# Recognizing a CesT Family Chaperone with a Minibinder

The surface this binder covers has two parts: a helical stretch, where leucines and methionines lie among charged side chains, and a neighbouring set of strands ending in an acidic loop. It belongs to a CesT family type III secretion system chaperone from *Endozoicomonas ascidiicola*. The binder, 66 residues long, meets it with an extended N-terminal loop and its first helix.

Target sequence: MGFDQLMKDFAARQQLEELEPQNNRYTLTIDKNMEVSCFQANGRVYLYGALQELPLDTQKREELIKKLLERNLMLMASERVSLCIDDEINVLALYSSAPVNGLSLGLLEDQFSEFTNNFELYKNVIGGNRQPPPSTAMMLMP

Starting binder: MDFLEYKVEDFDDSRLSPRNARRVADAILAVIRAGRSGRLYYRSGDDPTVTIVLDNGEEIVIPLDD

This is the structural model for those sequences.
Amino acid sequence: MGFDQLMKDFAARQQLEELEPQNNRYTLTIDKNMEVSCFQANGRVYLYGALQELPLDTQKREELIKKLLERNLMLMASERVSLCIDDEINVLALYSSAPVNGLSLGLLEDQFSEFTNNFELYKNVIGGNRQPPPSTAMMLMP
Amino acid sequence: MDFLEYKVEDFDDSRLSPRNARRVADAILAVIRAGRSGRLYYRSGDDPTVTIVLDNGEEIVIPLDD
């Protein structure tokens, strides 16, 4: 089953609006304001969510990165999510990936559920009411 | 600057202690301060380690305590 068809089936089963990709990325708003991007690259399916814009102050930037890295590294064996810095928009982000080969609708649903649970956890750890920078996906919300 | 993307192979039932997580996080921050990027590898076994393989092939090996 192709990735685009899996995303259509996922949206239908989750009772979401019909998804339209932008630049080969699907962007979904889950529950309240959890914005999750989903895309395929290099034989893998990625889930991605921006956690927070990185502070310009070097000390505050490093403190934020260290705080979240320590938690991520402690949870790695049980949770398959990773931190990264998205240099294009200067944000600290969470991502997850799985091979596209052999991916089923059920496995995709499991990956999304694990990712959104972790995304909410990390947002809460960073002290929580701060929003990521506005994105094109925010403009597409119903 | 690219963030260190880590991949965990054979890291099924192990967890980093808070102390070991702090050690690895400090090493990652040092790489970020240097303007470098790389990949993180966890090796379980008798002498578990985390290795950062930098974009130029250099390695930083971080031994883990129990």

Every structure and every statement about binding here comes from computation, not experiment. Each round makes one mutation in the working design, the best binder up to that point, and compares the variant with it.

## The helix flank and the N-terminal loop

The first round makes Arg33→Glu in the binder's helix, where the arginine rests against the target's Glu62 and forms a salt bridge with it. Were the binder to take on this mutation, the predicted result would be a loss of binding. The variant cannot be placed on the target with confidence, so its contacts are unknown. The likely cause is that an attractive pair becomes two carboxylates that repel each other.

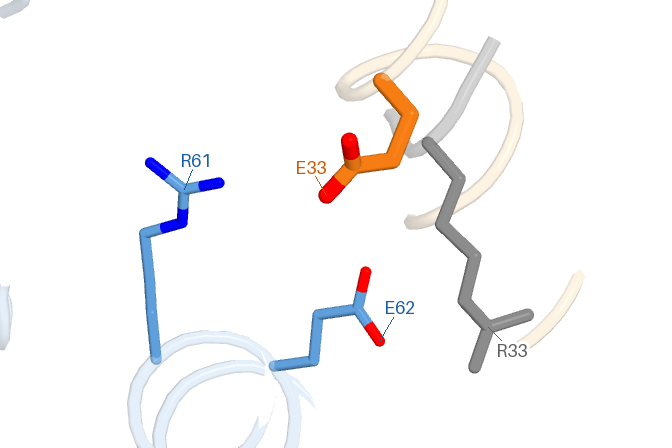
Arg33→Glu beside the target's Arg61 and Glu62, with the old side chain in gray, the new one in orange and target residues in blue. Dashes in these pictures mark polar contacts in a single prediction; some don't hold up in repeat predictions, and the text doesn't count them.

Leu4→Phe alters a loop residue that only grazes the target's Leu83. The variant is expected to keep about the affinity of the working design, which stays as it is. Phe4 forms a backbone hydrogen bond with the target's Ile85, and the binder's Tyr6 gains a hydrogen bond involving backbone with the target's Tyr95. The ring itself finds no packing partner, which may be why its extra bulk earns nothing.

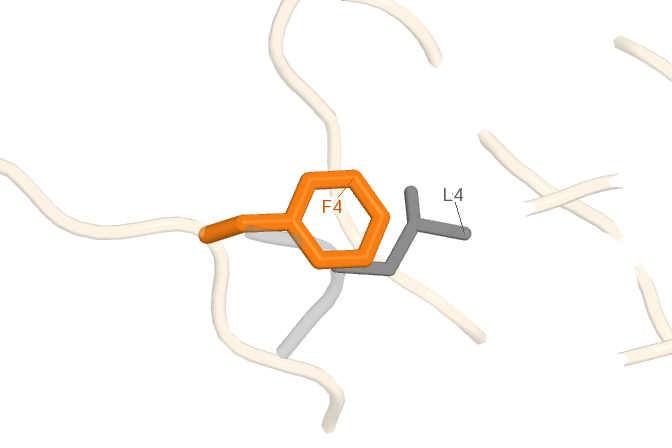
Leu4→Phe, with no target residue near enough to be drawn.

Tyr6→Glu replaces a loop tyrosine that lies against the target's Asn72 and hydrogen bonds to it. Think of this mutation as a predicted downgrade to binding. No reliable pose emerges. The surroundings are largely nonpolar, so they probably suit an aromatic ring better than a charge that needs water around it.

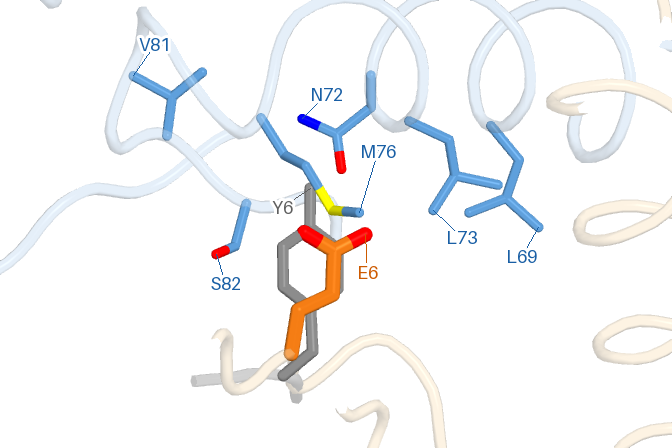
Tyr6→Glu among the target's Leu69, Asn72, Leu73, Met76, Val81 and Ser82.

Met1→Glu changes the binder's first residue, which brushes the target's Ile85 and Asp87. Computed affinity after the mutation stands below that of the working design. The variant's position on the target is uncertain. So light a contact explains little, though a new negative charge near the target's Asp87 could be unfavourable.

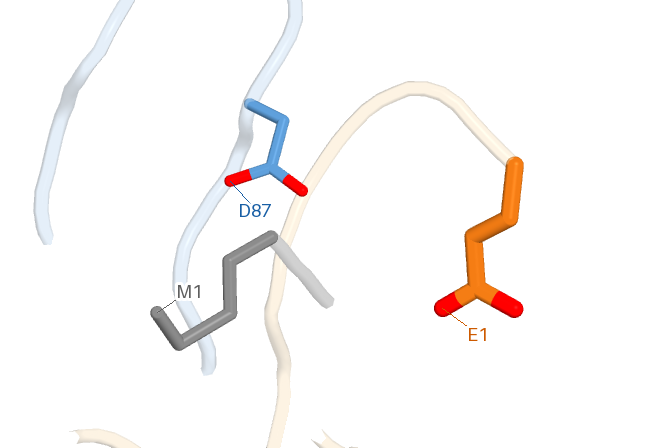
Met1→Glu near the target's Asp87, with the variant laid onto the earlier design's pose.

## The face of the target's helices

Leu16→Ala shortens a side chain that sits in the loop just before the binder's helix and packs against the target's Leu73. The variant is thought to leave the binder less able to bind, by prediction. It settles into no trustworthy pose. A methyl group presumably cannot reach across the space that leucine fills, leaving a hydrophobic patch uncovered.

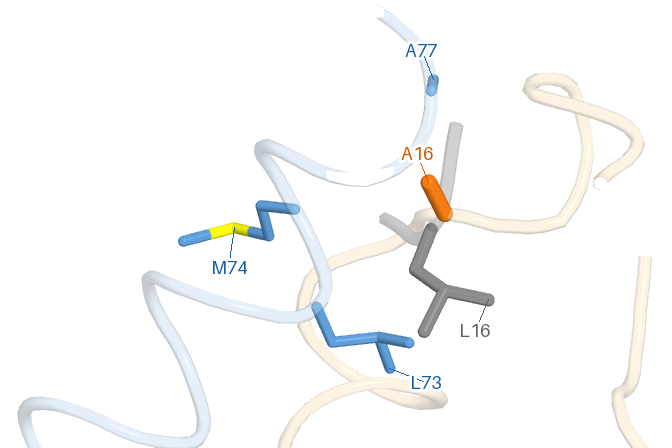
Leu16→Ala beside the target's Leu73, Met74 and Ala77.

Ile28→Val trims a helix residue that leans on the target's Leu69. Following the mutation, the modelled complex is about equally stable, and the working design retains isoleucine. Val28 still meets the target's Leu69. Both side chains are nonpolar and branch at the beta carbon, so the missing carbon appears to be dispensable.

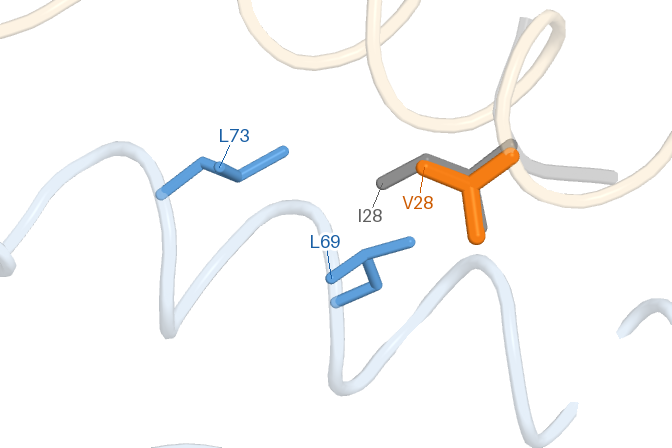
Ile28→Val beside the target's Leu69 and Leu73.

Ala21→Ser adds a hydroxyl where the binder's helix lies against the target's Glu70 and Met74. With this mutation, the binder would be expected to lose some of its hold. The calculation yields no dependable arrangement of the two chains. A hydroxyl in a close fit may shed water without finding a partner, and serine also favours a helix less than alanine does.

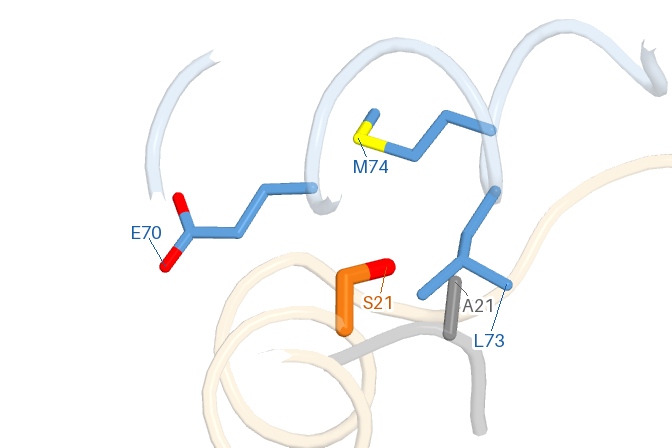
Ala21→Ser beside the target's Glu70, Leu73 and Met74.

## The loop along the helix end and the strand

Arg15→Asn changes a loop residue that makes only glancing contact with the target's Met74, Ala77 and Ser78. The variant is predicted to gain affinity, and it becomes the working design. Asn15 hydrogen bonds to the backbone of the target's Met74, Met76 and Ala77, bonds to Ser78 as well, and packs against Met74 and Leu75. Backbone groups near the end of a helix often lack partners. A short amide that both donates and accepts hydrogen bonds probably satisfies them better than a long, mobile arginine.

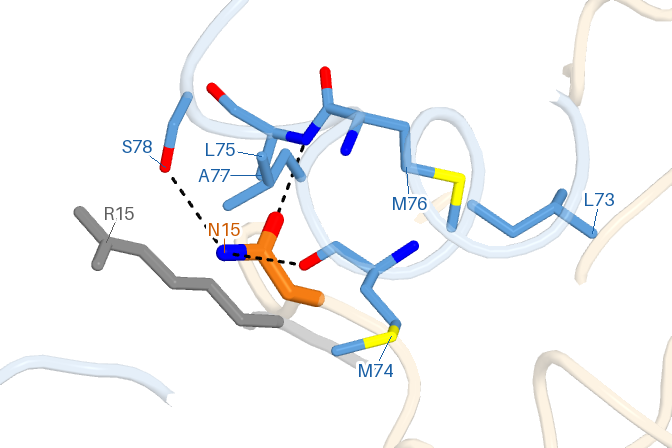
Arg15→Asn beside the target's stretch from Leu73 to Ser78.

Leu4→Gln returns to the binder's fourth residue, which in the current model rests on the target's Ile85. Think of it as a large upgrade to predicted binding; it is carried forward together with Asn15. Gln4 forms a backbone hydrogen bond with the target's Ile85, while the binder's Tyr6 forms one with the target's Leu83 and packs against Leu83 and Cys84. The binder's Ile32 loses contact with the target's Ile85.

The loop now pairs with the target's strand much as a further strand of a sheet would. Phe4 makes the same bond to the target's Ile85 without benefit, albeit before Asn15 is present, so that bond is unlikely to be the whole explanation. A polar side chain that is comfortable in water may let the longer pairing settle into place.

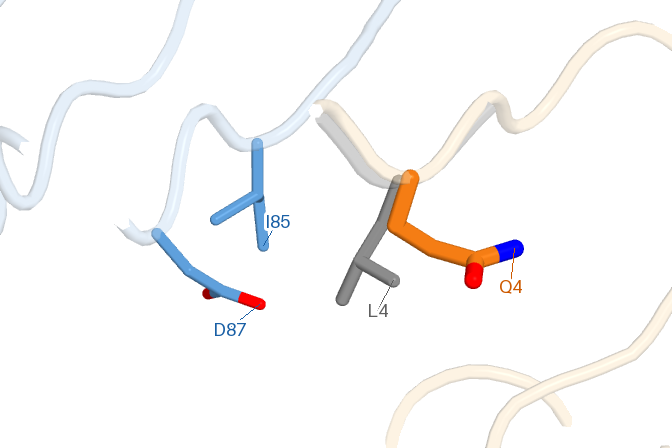
Leu4→Gln near the target's Ile85 and Asp87.

Phe11→Glu replaces a loop ring that covers the target's Met76 and Ala77. Predicted affinity after this mutation stands far below that of the working design. Glu11 makes no lasting contact with the target. The binder's Asp13 and Tyr42 move against the target's Ala77 and Met76 respectively, Asn15 exchanges one backbone partner for another, and Phe3 leaves the target's Asp86. These shifts apparently cannot replace a broad nonpolar cover.

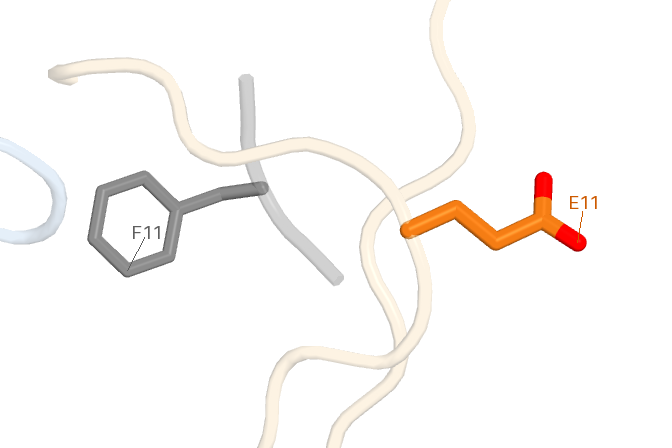
Phe11→Glu, with the old binder laid onto the new pose and no target residue near enough to be drawn.

Asp2→Thr alters a residue at the fringe of the target's acidic loop, just touching Asp86, Asp87 and Glu88. In the models, the variant is much less able to bind. Thr2 gains a hydrogen bond to the target's Glu88, and the binder's Lys7 comes away from the target's Ser82. Removing a negative charge here might seem helpful, and the contacts do not account for so large a loss.

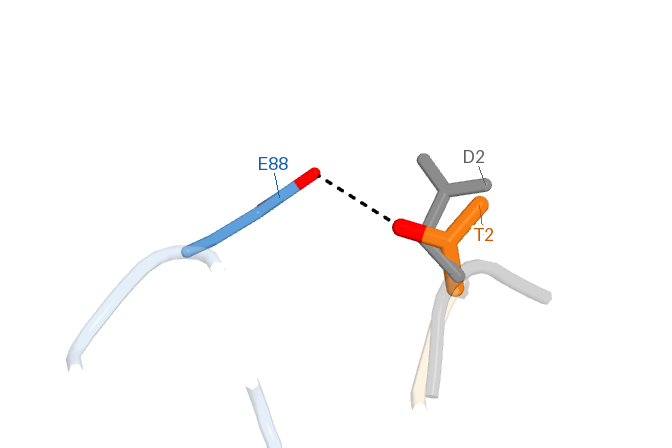
Asp2→Thr beside the target's Glu88.

## Where the binder's helix and loop share the surface

Ile32→Leu moves the branch point of a helix side chain that packs against the target's Ile65. Following the mutation, the complex is predicted to be far less stable. Leu32 keeps that contact and also reaches the target's Ile85. Meanwhile the binder's Phe3, Tyr6 and Lys7 lose their packing on the target's Asp86, Ile85 and Ser82 respectively. Leucine seems to intrude on space the loop needs, so one added contact comes at the expense of others.

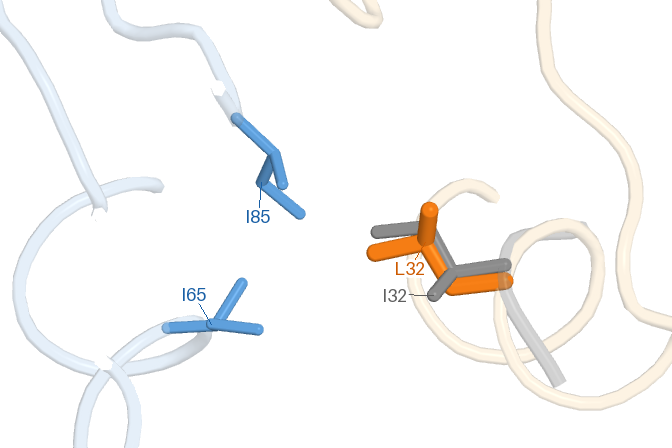
Ile32→Leu beside the target's Ile65 and Ile85.

Asn15→Met replaces the amide that hydrogen bonds along the target's stretch from Met74 to Ser78. Were the binder to adopt it, the computed result would be weaker binding. Met15 only skims the target's Met74 and Leu75, and the hydrogen bonds disappear. The binder's Leu16 also loses its backbone bond to the target's Leu73, and Tyr6 and Lys7 give up some packing on the strand. With both arginine and methionine faring worse than asparagine, the site appears to favour short polar reach.

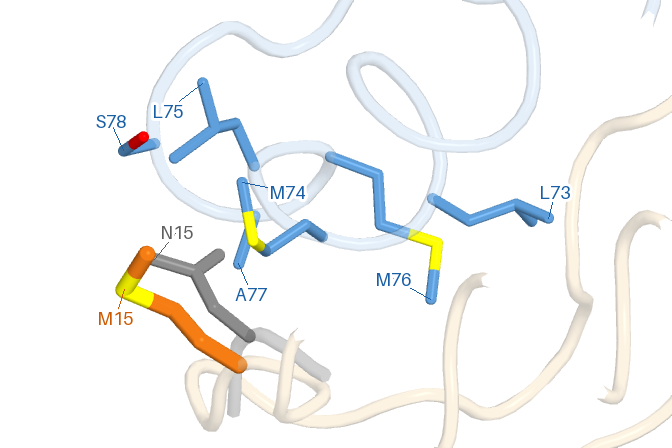
Asn15→Met beside the target's stretch from Leu73 to Ser78.

Ala25→Glu puts a larger, charged side chain where the binder's helix meets the target's Leu69. The variant is expected to lose a great deal of affinity. No credible pose is found. Glutamate probably lacks room between the helices, and it would bring its charge close to both the target's nonpolar Leu69 and its acidic Glu70.

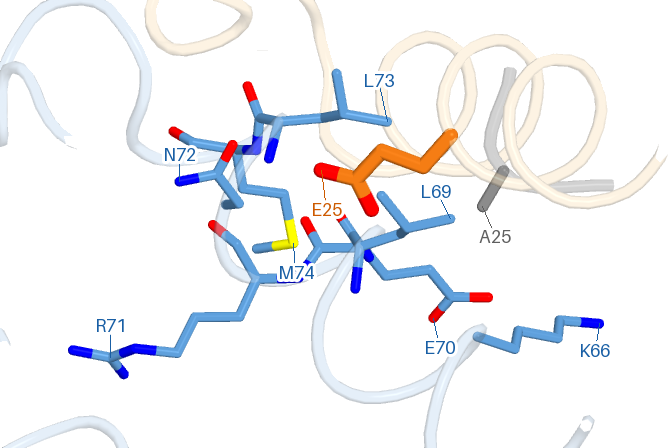
Ala25→Glu, laid onto the earlier design's pose, beside the target's Lys66 and its stretch from Leu69 to Met74.

Lys7→Asp reverses the charge of a loop residue that packs on the target's Ser82 and lies near its like-charged Arg44. The predictions mark this as a downgrade to binding. Asp7 forms no salt bridge with the target's Arg44 and only brushes Met76, Ser82, Tyr95 and Ser97. The binder's Phe3 and Tyr6 find new packing, but Tyr6 leaves the target's Leu69, Gln4 loses its backbone bond to the target's Ile85, and Glu5 loses its hydrogen bond to the target's Tyr95. Disturbing the loop's alignment seems to cost more than relieving the repulsion saves.

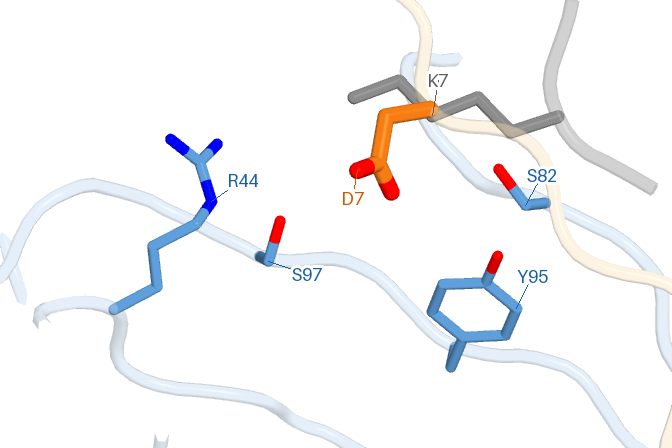
Lys7→Asp among the target's Arg44, Ser82, Tyr95 and Ser97.

## The hydrophobic patches and the acidic rim

Phe11→Leu puts an aliphatic side chain in place of the ring on the target's Met76 and Ala77. Modelled affinity after the mutation falls well below that of the working design. Leu11 scarcely reaches either residue. The binder's Leu16 also loses the target's Met76, and Tyr6 loses its packing on the target's Leu83. Since glutamate and leucine both fare poorly, hydrophobicity alone seems insufficient, and the ring's size and flat shape probably matter.

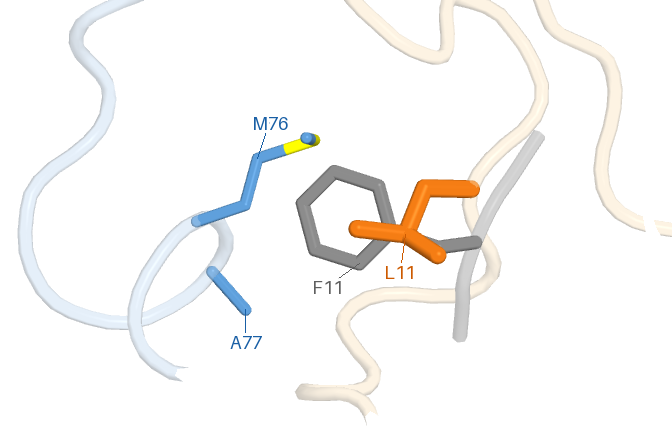
Phe11→Leu beside the target's Met76 and Ala77.

Asp2→Arg brings a positive charge to the position that skirts the target's Asp86, Asp87 and Glu88. The variant is predicted to leave the binder far less able to bind. Arg2 does form a salt bridge with the target's Asp87, and the binder's Ile32 regains the target's Ile85. However, the backbone bonds from the binder's Gln4 and Tyr6 to the target's strand are gone, as is Phe3's contact with the target's Asp86. Threonine and arginine each gain a direct bond here and each lose ground, which suggests that aspartate helps indirectly, perhaps by keeping the loop suitably placed.

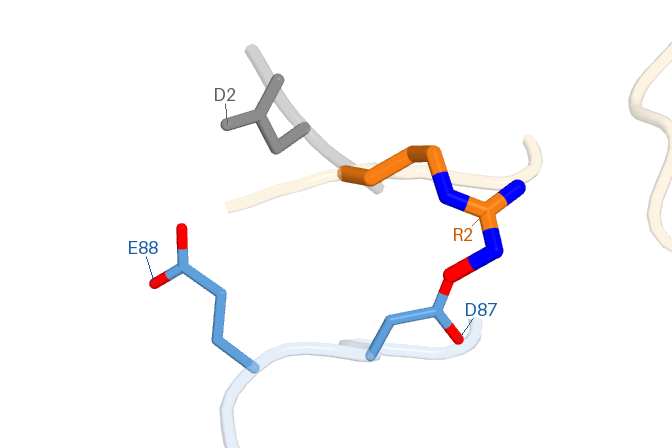
Asp2→Arg beside the target's Asp87 and Glu88.

Leu16→Glu changes a residue that now packs on the target's Leu73 and Met76 and shares a backbone hydrogen bond with Leu73. Following the mutation, the computed complex is much less stable. The variant has no well-defined pose. Alanine presumably supplies too little nonpolar surface here, while glutamate would add the cost of burying a charge.

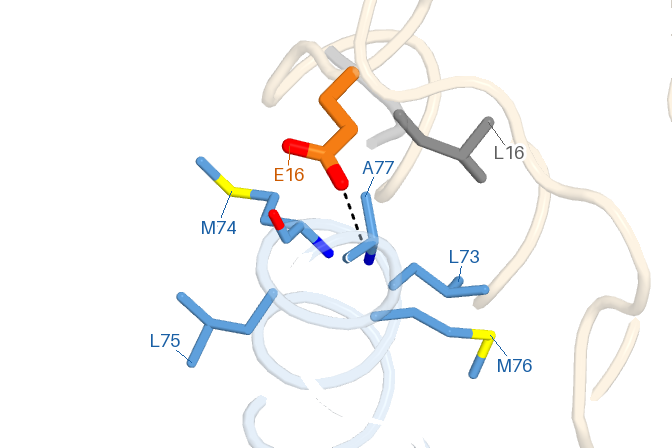
Leu16→Glu beside the target's stretch from Leu73 to Ala77.

Ile28→Met places a longer, unbranched side chain at the helix position facing the target's Leu69. Were the binder to take it on, the predicted result would be a large loss of binding. Met28 still packs on the target's Leu69, but the binder's Tyr6 no longer does. The binder's Lys7 and Asn15 lose their contacts with the target's Ser82 and Ser78 respectively, while Tyr42 gains the target's Met76. Given that valine is tolerated, the position seems to suit a compact side chain that leaves room for Tyr6.

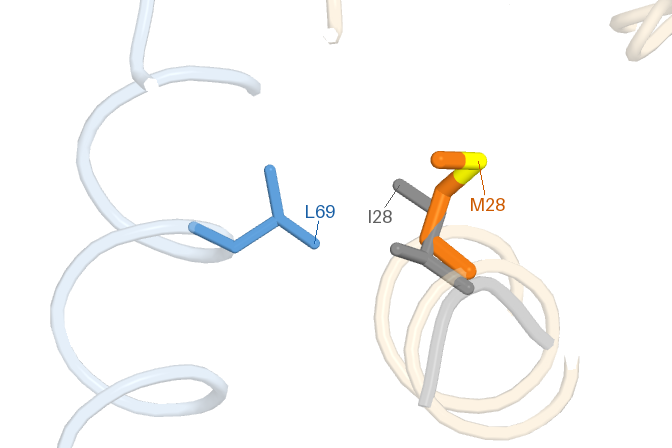
Ile28→Met beside the target's Leu69.

## The whole interface

The best design overall carries Arg15→Asn and Leu4→Gln. It is predicted to bind far better than the starting binder, and its interface is modelled with confidence.

Final binder: MDFQEYKVEDFDDSNLSPRNARRVADAILAVIRAGRSGRLYYRSGDDPTVTIVLDNGEEIVIPLDD

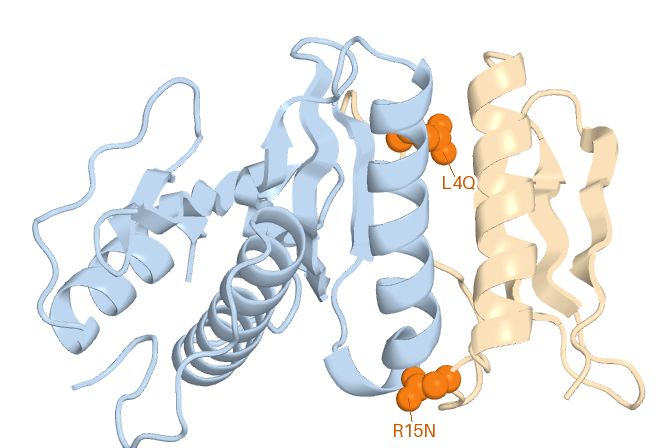
The whole final complex, with the target in pale blue, the binder in pale orange and the side chains that differ from the start as orange spheres.

The predictions favour a binder that covers the target's Leu69, Leu73, Met76 and Ala77 with closely fitted nonpolar groups. In the binder's loop, that means aromatic rings at positions 6 and 11 and leucine at 16. In its helix, it means alanine at 21 and 25, isoleucine or valine at 28, and isoleucine at 32 against the target's Ile65.

The favoured polar contacts are Asn15 against the backbone at the target's helix end, Arg33 opposite the target's Glu62, and backbone pairing of Gln4 and Tyr6 with the target's Ile85 and Leu83. Met1, Asp2 and Lys7 outperform the replacements tried, even though the last two sit near like charges.

The models argue against putting charge on the hydrophobic patches, shrinking the side chains at 11 and 16, and crowding the loop from the helix. They also warn against judging a mutation by its own new contact, because a salt bridge or an extra patch of packing can coincide with larger losses along the target's strand.